# A nanobody against pantoate--beta-alanine ligase

The target is pantoate--beta-alanine ligase from Hyphomonas sp., an enzyme of pantothenate synthesis. The sequence here may be a single domain.

Target: RRAAGAMFAALHRASVRLSQGALPSDVRPEAEAHLLRSGFRSVDYVALVDQDTLAALPDDAPIPPGTARLLGAAWLGRTRLIDNLSVTR

Starting nanobody: QVQLVESGGGLVQPGGSLRLSCAASGFTSDDDAMGWFRQDPGKEREFVAALVLVGDLPAYADSVKGRFTISRDNAKNTLYLQMNNPKPEDTAVYYCARKPGFYYPLTSSDYVYWGQGTQVTVSS

Folding the sequences together gives this model.
């Protein structure tokens, strides 16, 4: 099944949008919708933290210059899949 | 029943090394953060290092960056703090702690579960 690759694809697309200045408040729902369309039955979170402090980044501003971490968790049937990747702006 | 148990504290020479361990039992969430805090009597607990368990993402206080390393062994449910090149100012009681969720792992008041603490003394 290709659904595990869909987690990475959704997070990667979100990371590209965030790196280009899109707001987390726009990007997270897009990523969640991407996951649901890909066959995940529910999404626990798509979350964005500062790479160094791990503090939550605000939704209402583009990510600051530097490195952030994007994390996702969602259910594929009875399996919870988790992935993360860096986002640099 | 959840539990955090520290071990590995003791006396260490400046420039030496010491590894603290924190055995975690009874926890079921992969989304937690775990951390090491330290405290002198009468003072607030000071953040030392944290690990967001999803992805093993570390954060460090500036005073320990490059000297201390936080890590874990999933198979043993154990969190570690490797203390290289300790200095006398690192002398403190070190606490292992765990919080639900991975946000704000640097803030001691957000941590729900705490170990008993282990004394580290760096001689001069």
């Amino acid at each position: 099944r290709r659904a595990a690759g869909a987690m990475f694809a959704a997070l990667h697309r979100a990371s590209v949008r965030l790196s280009q200045g899109a707001l987390p408040s726009d990007v997270r729902p897009e990523a969640e919708a991407h996951l649901l369309r890909s066959g995940f039955r529910s999404v626990d979170y798509v979350a964005l933290v500062d790479q160094d402090t791990l503090a939550a980044l605000p939704d209402d501003a583009p990510i600051p210059p530097g490195t952030a971490r994007l994390l996702g968790a969602a259910w594929l049937g009875r399996t919870r899949l988790i992935d993360n990747l860096s986002v640099t702006r | 029943q959840v539990q955090l148990v520290e071990s590995g504290g003791g006396l260490v020479q400046p420039g030496g090394s010491l590894r603290l361990s924190c055995a975690a039992s009874g926890f079921t969430s992969d989304d937690d953060a775990m951390g090491w805090f330290r405290q002198d009597p009468g003072k607030e607990r000071e953040f030392v290092a944290a690990l967001v368990l999803v992805g093993d993402l570390p954060a460090y206080a500036d005073s320990v960056k490059g000297r201390f390393t936080i890590s874990r062994d999933n198979a043993k449910n154990t969190l570690y703090l490797q203390m290289n090149n300790p200095k006398p100012e690192d002398t403190a009681v070190y606490y292992c702690a765990r919080k639900p969720g991975f946000y704000y792992p640097l803030t001691s008041s957000d941590y729900v579960y705490w170990g008993q603490g282990t004394q580290v003394t760096v001689s001069s």

The target's site combines strand residues, including Tyr45, Val49, Leu71, Arg80 and Ile82, with loop residues around Leu54. Numbering is sequential along each chain, with no antibody scheme. All structures and effects on binding come from computer prediction, and none is measured.

Every edit is in the binder. Each design builds on the running best, initially the starting nanobody, and is compared with it.

## The binder's three loops

Do aspartate 31 to histidine, glycine 55 to alanine and tyrosine 104 to phenylalanine make this binder stickier? In CDR1, Asp31 hydrogen-bonds to target Tyr45 and forms a salt bridge with target Arg80. Gly55 (CDR2) grazes target Asn84, and Tyr104 (CDR3) rests on target Ala55 and Ala56.

Result: No, it is predicted to be less sticky, with no reliable placement on the target. Losing the negative charge beside Arg80 may contribute.

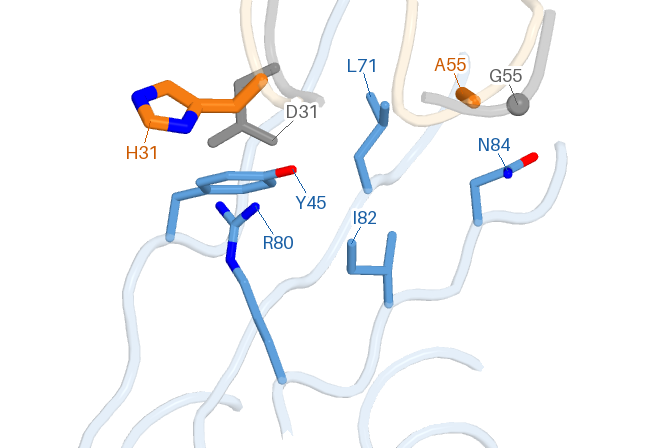
Aspartate 31 to histidine and glycine 55 to alanine near target Tyr45, Arg80 and Asn84, with old side chains gray, new ones orange and target residues blue. Only one of the repeated predictions is pictured each time, with dashes for its possible hydrogen bonds; only those that persist from model to model count as bonds in the text.

Do leucine 57 to threonine, phenylalanine 102 to valine and tyrosine 103 to serine improve complementarity? Leu57 lies against target Leu54 and Arg69, Phe102 covers target Tyr45, Ala47 and Val49, and Tyr103 meets target Val49 and Ala56.

Result: No, predicted binding worsens, and the pose is uncertain. The smaller side chains probably leave greasy surface uncovered.

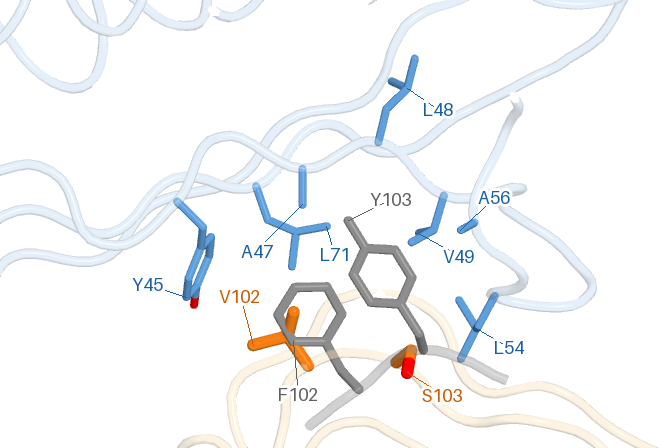
Phenylalanine 102 to valine and tyrosine 103 to serine, overlaid on the earlier pose, near target Tyr45, Val49 and Ala56.

Is the effect on affinity of leucine 57 to methionine, alanine 59 to glutamate and phenylalanine 102 to glycine positive, negative or null? Leu57 and Ala59 both touch target Leu54, while Phe102 spans target Tyr45, Ala47 and Val49.

Result: Negative, as modelled, with no dependable pose. Removing the ring and putting a charge beside a leucine are both plausible costs.

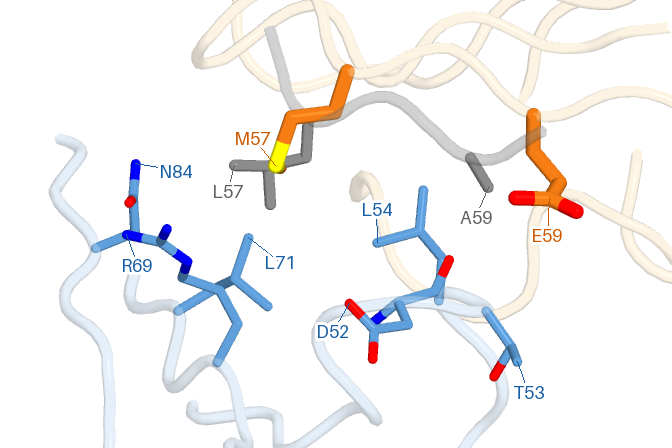
Leucine 57 to methionine and alanine 59 to glutamate near target Thr53, Leu54 and Arg69.

## The rim and the strand surface

Do proline 58 to threonine and serine 108 to alanine make this a weaker binder? Pro58 brushes target Gln51, Asp52 and Leu54, and Ser108 has no lasting contact.

Result: No, a stronger one is predicted, and it becomes the running best. Thr58 makes the same faint contacts, Ala108 makes none, and binder Leu106 eases away from target Thr53. The contacts do not explain the gain.

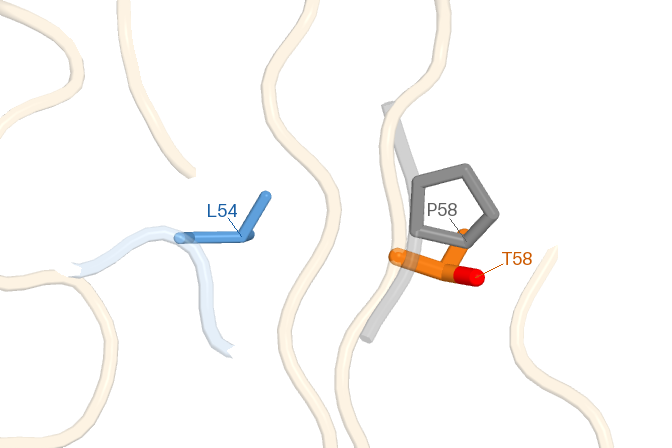
Proline 58 to threonine beside target Leu54.

Is binding lost with aspartate 30 to methionine, glycine 55 to arginine and leucine 106 to asparagine? Asp30 forms a salt bridge with target Arg80, Gly55 grazes target Asn84, and Leu106 skims target Thr53.

Result: Yes, predicted binding declines sharply, leaving the pose unresolved. Arginine may crowd the place glycine occupied, though any of the edits could be responsible.

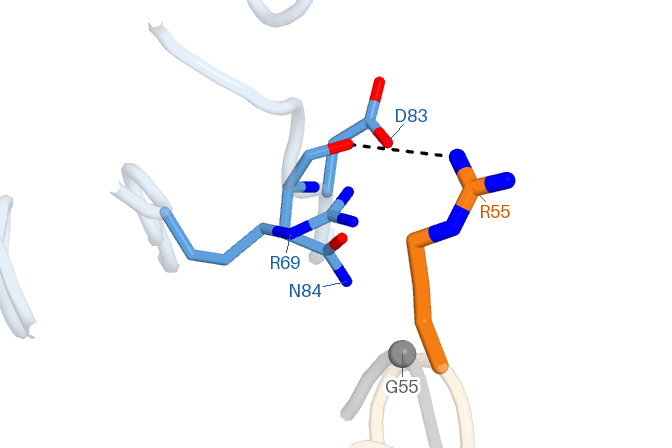
Glycine 55 to arginine near target Arg69, Asp83 and Asn84.

Do aspartate 31 to asparagine and leucine 106 to proline make this binder stickier? Asp31 engages target Tyr45, Arg80 and Ile82, while Leu106 only skims target Thr53.

Result: No, it is modelled as far less sticky, with no trustworthy pose. Asparagine keeps aspartate's size but cannot form a salt bridge, and proline may distort CDR3.

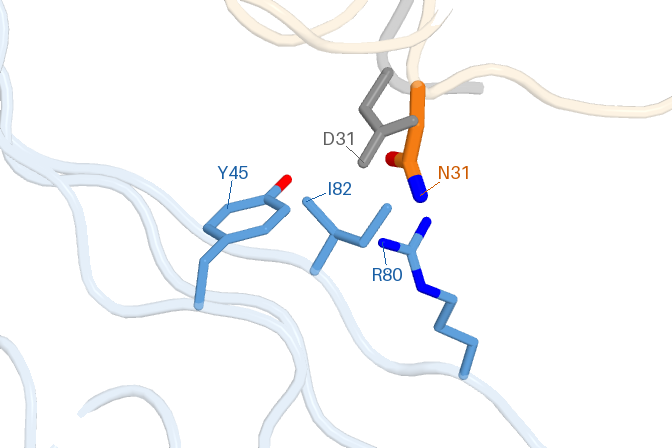
Aspartate 31 to asparagine, overlaid on the earlier pose, near target Tyr45, Arg80 and Ile82.

## The hydrophobic patch and its neighbors

Do valine 52 to leucine, phenylalanine 102 to tryptophan and tyrosine 103 to phenylalanine improve complementarity? Val52 just reaches target Leu54. Phe102 covers target Tyr45, Ala47, Val49 and Leu71, and Tyr103 meets target Val49 and Ala56.

Result: Yes, predicted binding improves greatly, giving a new running best. Leu52 settles against target Leu54, and Trp102 keeps the old ring's contacts while adding target Ala56. Phe103 makes no lasting contact. The larger side chains at 52 and 102 probably fill the nonpolar surface better, though their shares are unknown.

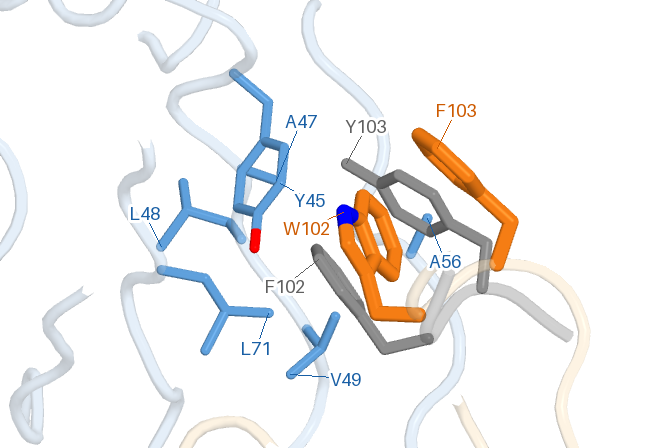
Phenylalanine 102 to tryptophan and tyrosine 103 to phenylalanine near target Tyr45, Val49, Ala56 and Leu71.

What effect on affinity comes from aspartate 30 to tryptophan, valine 54 to tyrosine and leucine 106 to glycine? Asp30 now grazes target Arg80 and Ile82, Val54 nestles against target Leu71, Ile82 and Asn84, and Leu106 skims target Thr53.

Result: Strongly negative, by prediction, and the binder's position is uncertain. Tyrosine may be too bulky for valine's niche.

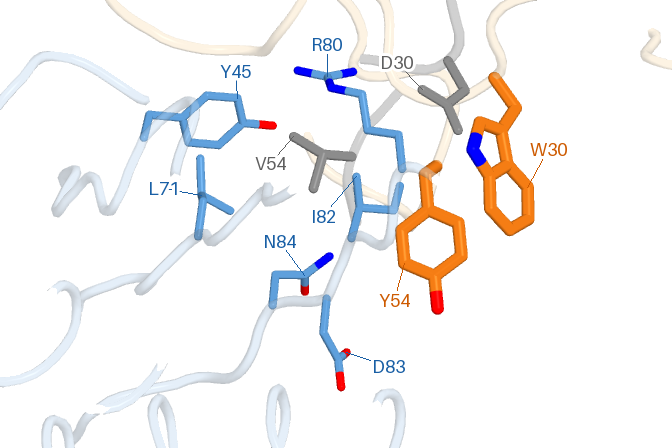
Valine 54 to tyrosine and aspartate 30 to tryptophan near target Leu71, Arg80 and Ile82.

Do valine 54 to serine, leucine 57 to glutamate and tryptophan 102 to asparagine weaken the binder? Between them, the old residues cover the target's nonpolar surface, including Val49, Leu54, Leu71 and Ile82.

Result: Yes, it is expected to be much weaker, and no convincing pose emerges. Polar replacements probably cannot supply the same hydrophobic packing.

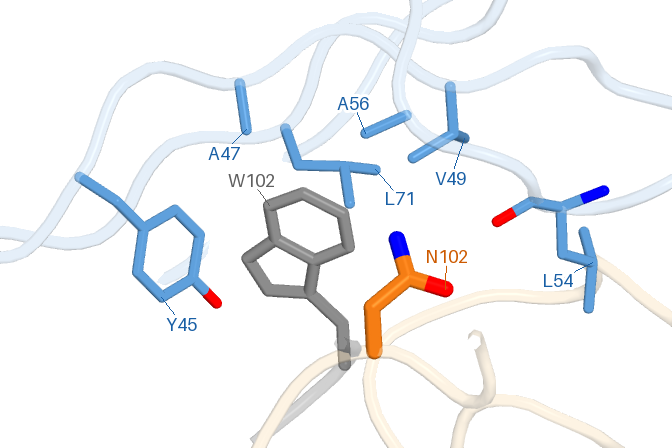
Tryptophan 102 to asparagine, overlaid on the earlier pose, near target Tyr45, Val49 and Leu71.

Is binding lost with aspartate 31 to tryptophan, leucine 57 to isoleucine and leucine 106 to histidine? Asp31 engages target Tyr45, Arg80 and Ile82. Leu57 lies against target Leu54 and Arg69, and Leu106 skims target Thr53.

Result: Yes, computed binding falls steeply, without a reliable pose. A large neutral ring seems a poor substitute for a small acid facing arginine.

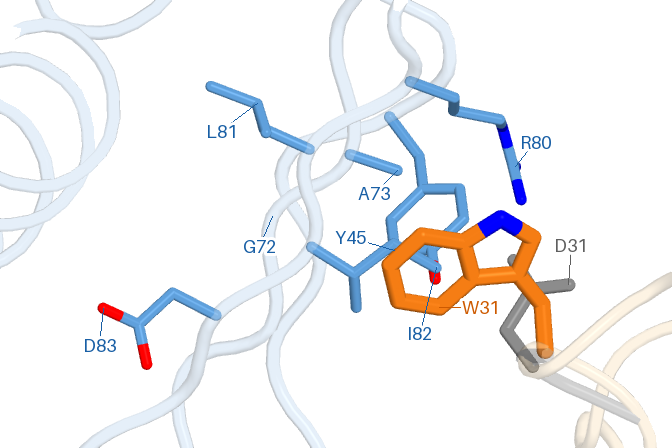
Aspartate 31 to tryptophan, overlaid on the earlier pose, near target Tyr45, Arg80 and Ile82.

Do aspartate 31 to histidine, valine 54 to serine and alanine 59 to methionine make this binder stickier? Asp31 bonds with target Tyr45 and Arg80, Val54 meets target Leu71, Ile82 and Asn84, and Ala59 sits against target Thr53 and Leu54.

Result: No, it is predicted to be far less sticky, and its placement is doubtful. Giving up both the salt bridge and valine's packing is a likely cause.

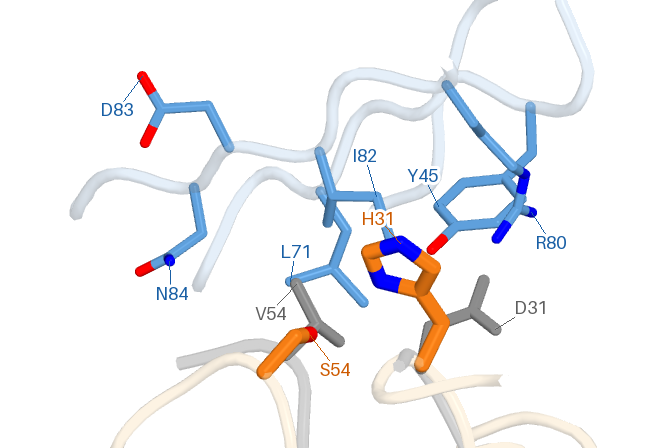
Aspartate 31 to histidine and valine 54 to serine, overlaid on the earlier pose, near target Tyr45, Leu71, Arg80 and Ile82.

## Around the target's Thr53 and Leu54

Do leucine 52 to valine and alanine 108 to serine improve complementarity? Leu52 presses on target Leu54, while Ala108 has no lasting contact.

Result: No, modelled binding worsens greatly. Val52 hardly reaches target Leu54, and binder Trp102 loses target Ala56, although binder Phe103 picks up target Ala47. Since Ser108 also makes no steady contact, the shorter side chain at 52 is the likelier cause.

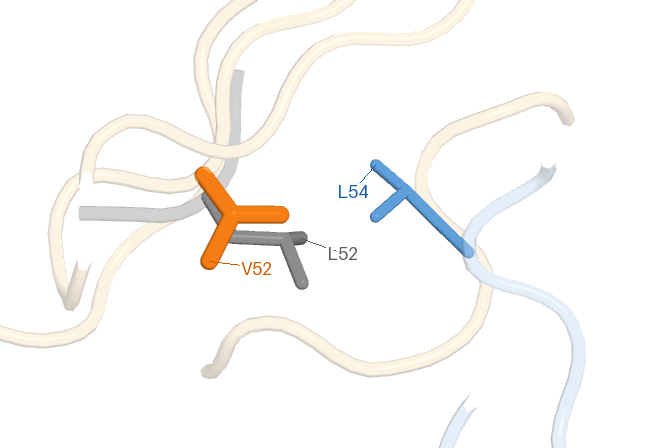
Leucine 52 to valine beside target Leu54.

How is affinity affected by leucine 52 to alanine, glycine 55 to arginine and proline 105 to valine? Leu52 and Pro105 both rest on target Leu54, and Gly55 grazes target Asn84.

Result: The predicted effect is strongly negative, with no settled pose. Disturbed packing around target Leu54 may combine with crowding by arginine.

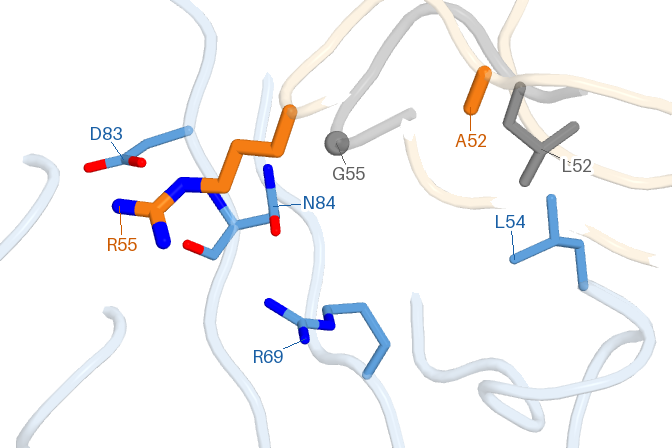
Glycine 55 to arginine and leucine 52 to alanine near target Leu54, Arg69 and Asn84.

Do phenylalanine 103 to tyrosine, leucine 106 to arginine and alanine 108 to serine weaken the binder? Of the old residues, only Leu106 has any regular contact, a light one with target Thr53.

Result: No, it is computed to be stronger and becomes the running best. Arg106 also skims Thr53, while Tyr103 and Ser108 make no steady contact. Polar groups may suit these peripheral positions, but the contacts offer no explanation.

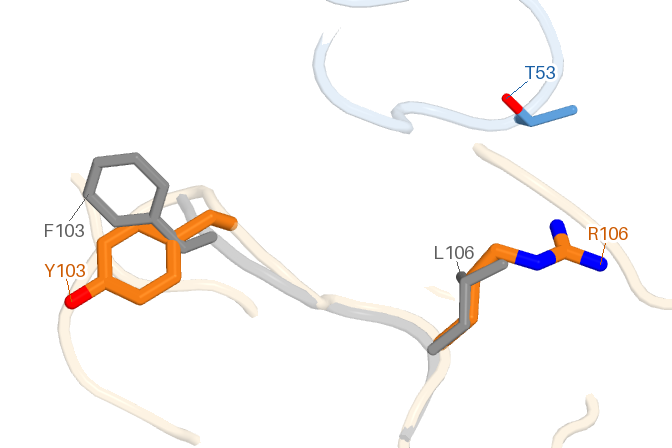
Leucine 106 to arginine and phenylalanine 103 to tyrosine, with target Thr53.

Is binding lost with aspartate 31 to asparagine, leucine 57 to histidine and proline 105 to serine? Asp31 engages target Tyr45, Arg80 and Ile82. Leu57 and Pro105 flank target Leu54, with Leu57 also meeting target Arg69.

Result: Yes, predicted binding drops sharply, and the pose is unreliable. The edits probably undermine both the charge pairing and the nonpolar packing.

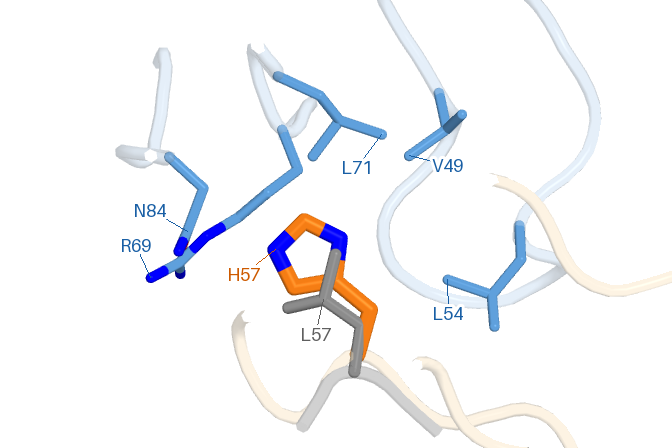
Leucine 57 to histidine, overlaid on the earlier pose, near target Leu54 and Arg69.

Do arginine 106 to threonine and serine 108 to alanine make this binder stickier? Arg106 brushes target Thr53, and Ser108 has no lasting contact.

Result: No, it is predicted to be about equally sticky, so the running best stands. Thr106 brushes the same residue, Ala108 stays clear, and binder Asp31 gains packing against target Tyr45. Both edited positions appear to tolerate some variety.

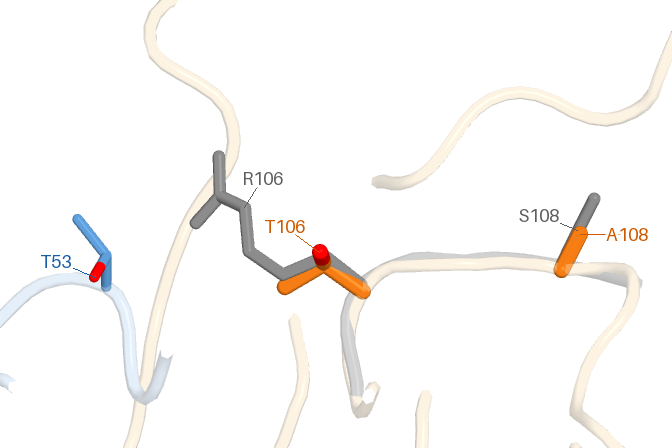
Arginine 106 to threonine and serine 108 to alanine, with target Thr53.

## CDR1 and the edge of CDR3

Do aspartate 30 to leucine, tyrosine 103 to phenylalanine and tyrosine 104 to glycine improve complementarity? Asp30 forms a salt bridge with target Arg80 and leans on target Ile82. Neither tyrosine now has a steady contact.

Result: Yes, predicted binding improves, and this becomes the running best. Leu30 grazes target Ile82, Phe103 grazes target Ala56, and Gly104 stays clear. The salt bridge from position 30 appears dispensable, but these faint contacts do not account for the gain.

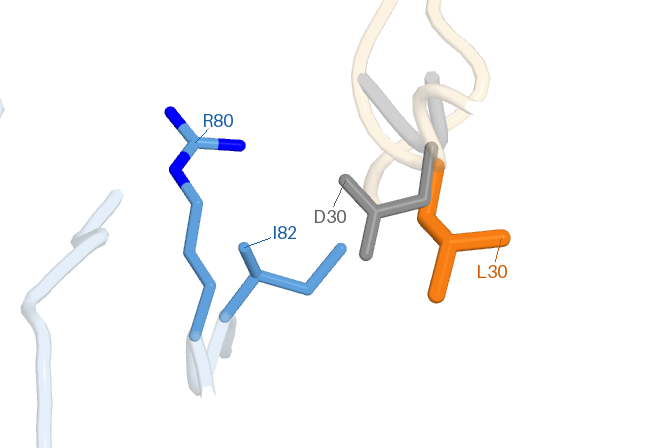
Aspartate 30 to leucine near target Arg80 and Ile82.

Is the effect on affinity of leucine 30 to valine, aspartate 31 to glutamate and phenylalanine 103 to methionine positive, negative or null? Leu30 and Phe103 brush target Ile82 and Ala56 respectively, while Asp31 engages target Tyr45, Arg80 and Ile82.

Result: Strongly negative, as modelled. Glu31 keeps target Arg80 and Ile82 but loses the hydrogen bond to target Tyr45, which now bonds to binder Trp102. Val30 and Met103 make no lasting contact. Binder Val54 loses target Leu71 and Asn84, and Trp102 loses target Ala56. The longer acid may shift the whole interface, though it is not tested alone.

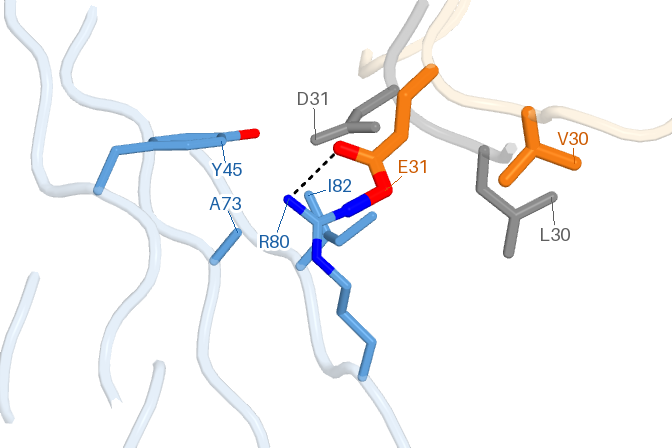
Aspartate 31 to glutamate and leucine 30 to valine near target Tyr45, Arg80 and Ile82.

## The complex as a whole

The overall best design carries Leu30, Leu52, Thr58, Trp102, Phe103, Gly104 and Arg106, with position 108 back to serine. It is predicted to bind far better than the start, and its interface is modelled with confidence.

Final nanobody: QVQLVESGGGLVQPGGSLRLSCAASGFTSLDDAMGWFRQDPGKEREFVAALLLVGDLTAYADSVKGRFTISRDNAKNTLYLQMNNPKPEDTAVYYCARKPGWFGPRTSSDYVYWGQGTQVTVSS

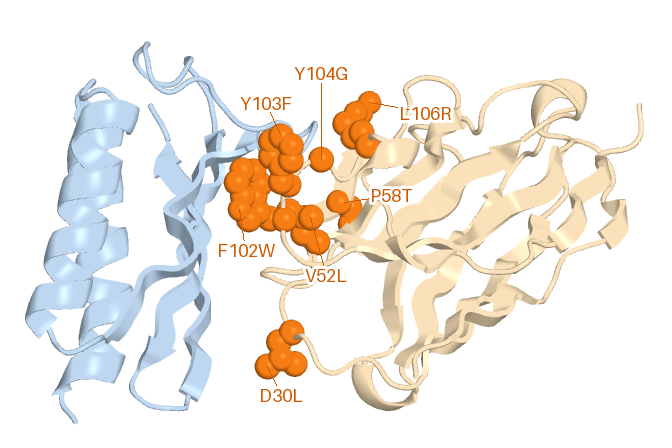
The final complex, with the target pale blue, the binder pale orange and side chains that differ from the start as orange spheres.

What does this target want from a binder? The predictions favor a short acid, Asp31, that reaches both target Tyr45 and Arg80. They favor a large aromatic, Trp102, across target Tyr45, Ala47, Val49, Ala56 and Leu71. Nonpolar Leu52, Leu57, Ala59 and Pro105 surround target Leu54, while compact Val54 fits against target Leu71, Ile82 and Asn84. Binder positions 30, 103, 104, 106 and 108 allow more variety.

The predictions disfavor replacing Asp31, shrinking the side chains at 52 or 102, putting polar groups at 54 or 57, and adding bulk at 54, 55 or 59. Because the edits always come in groups, these preferences for individual positions remain inferences.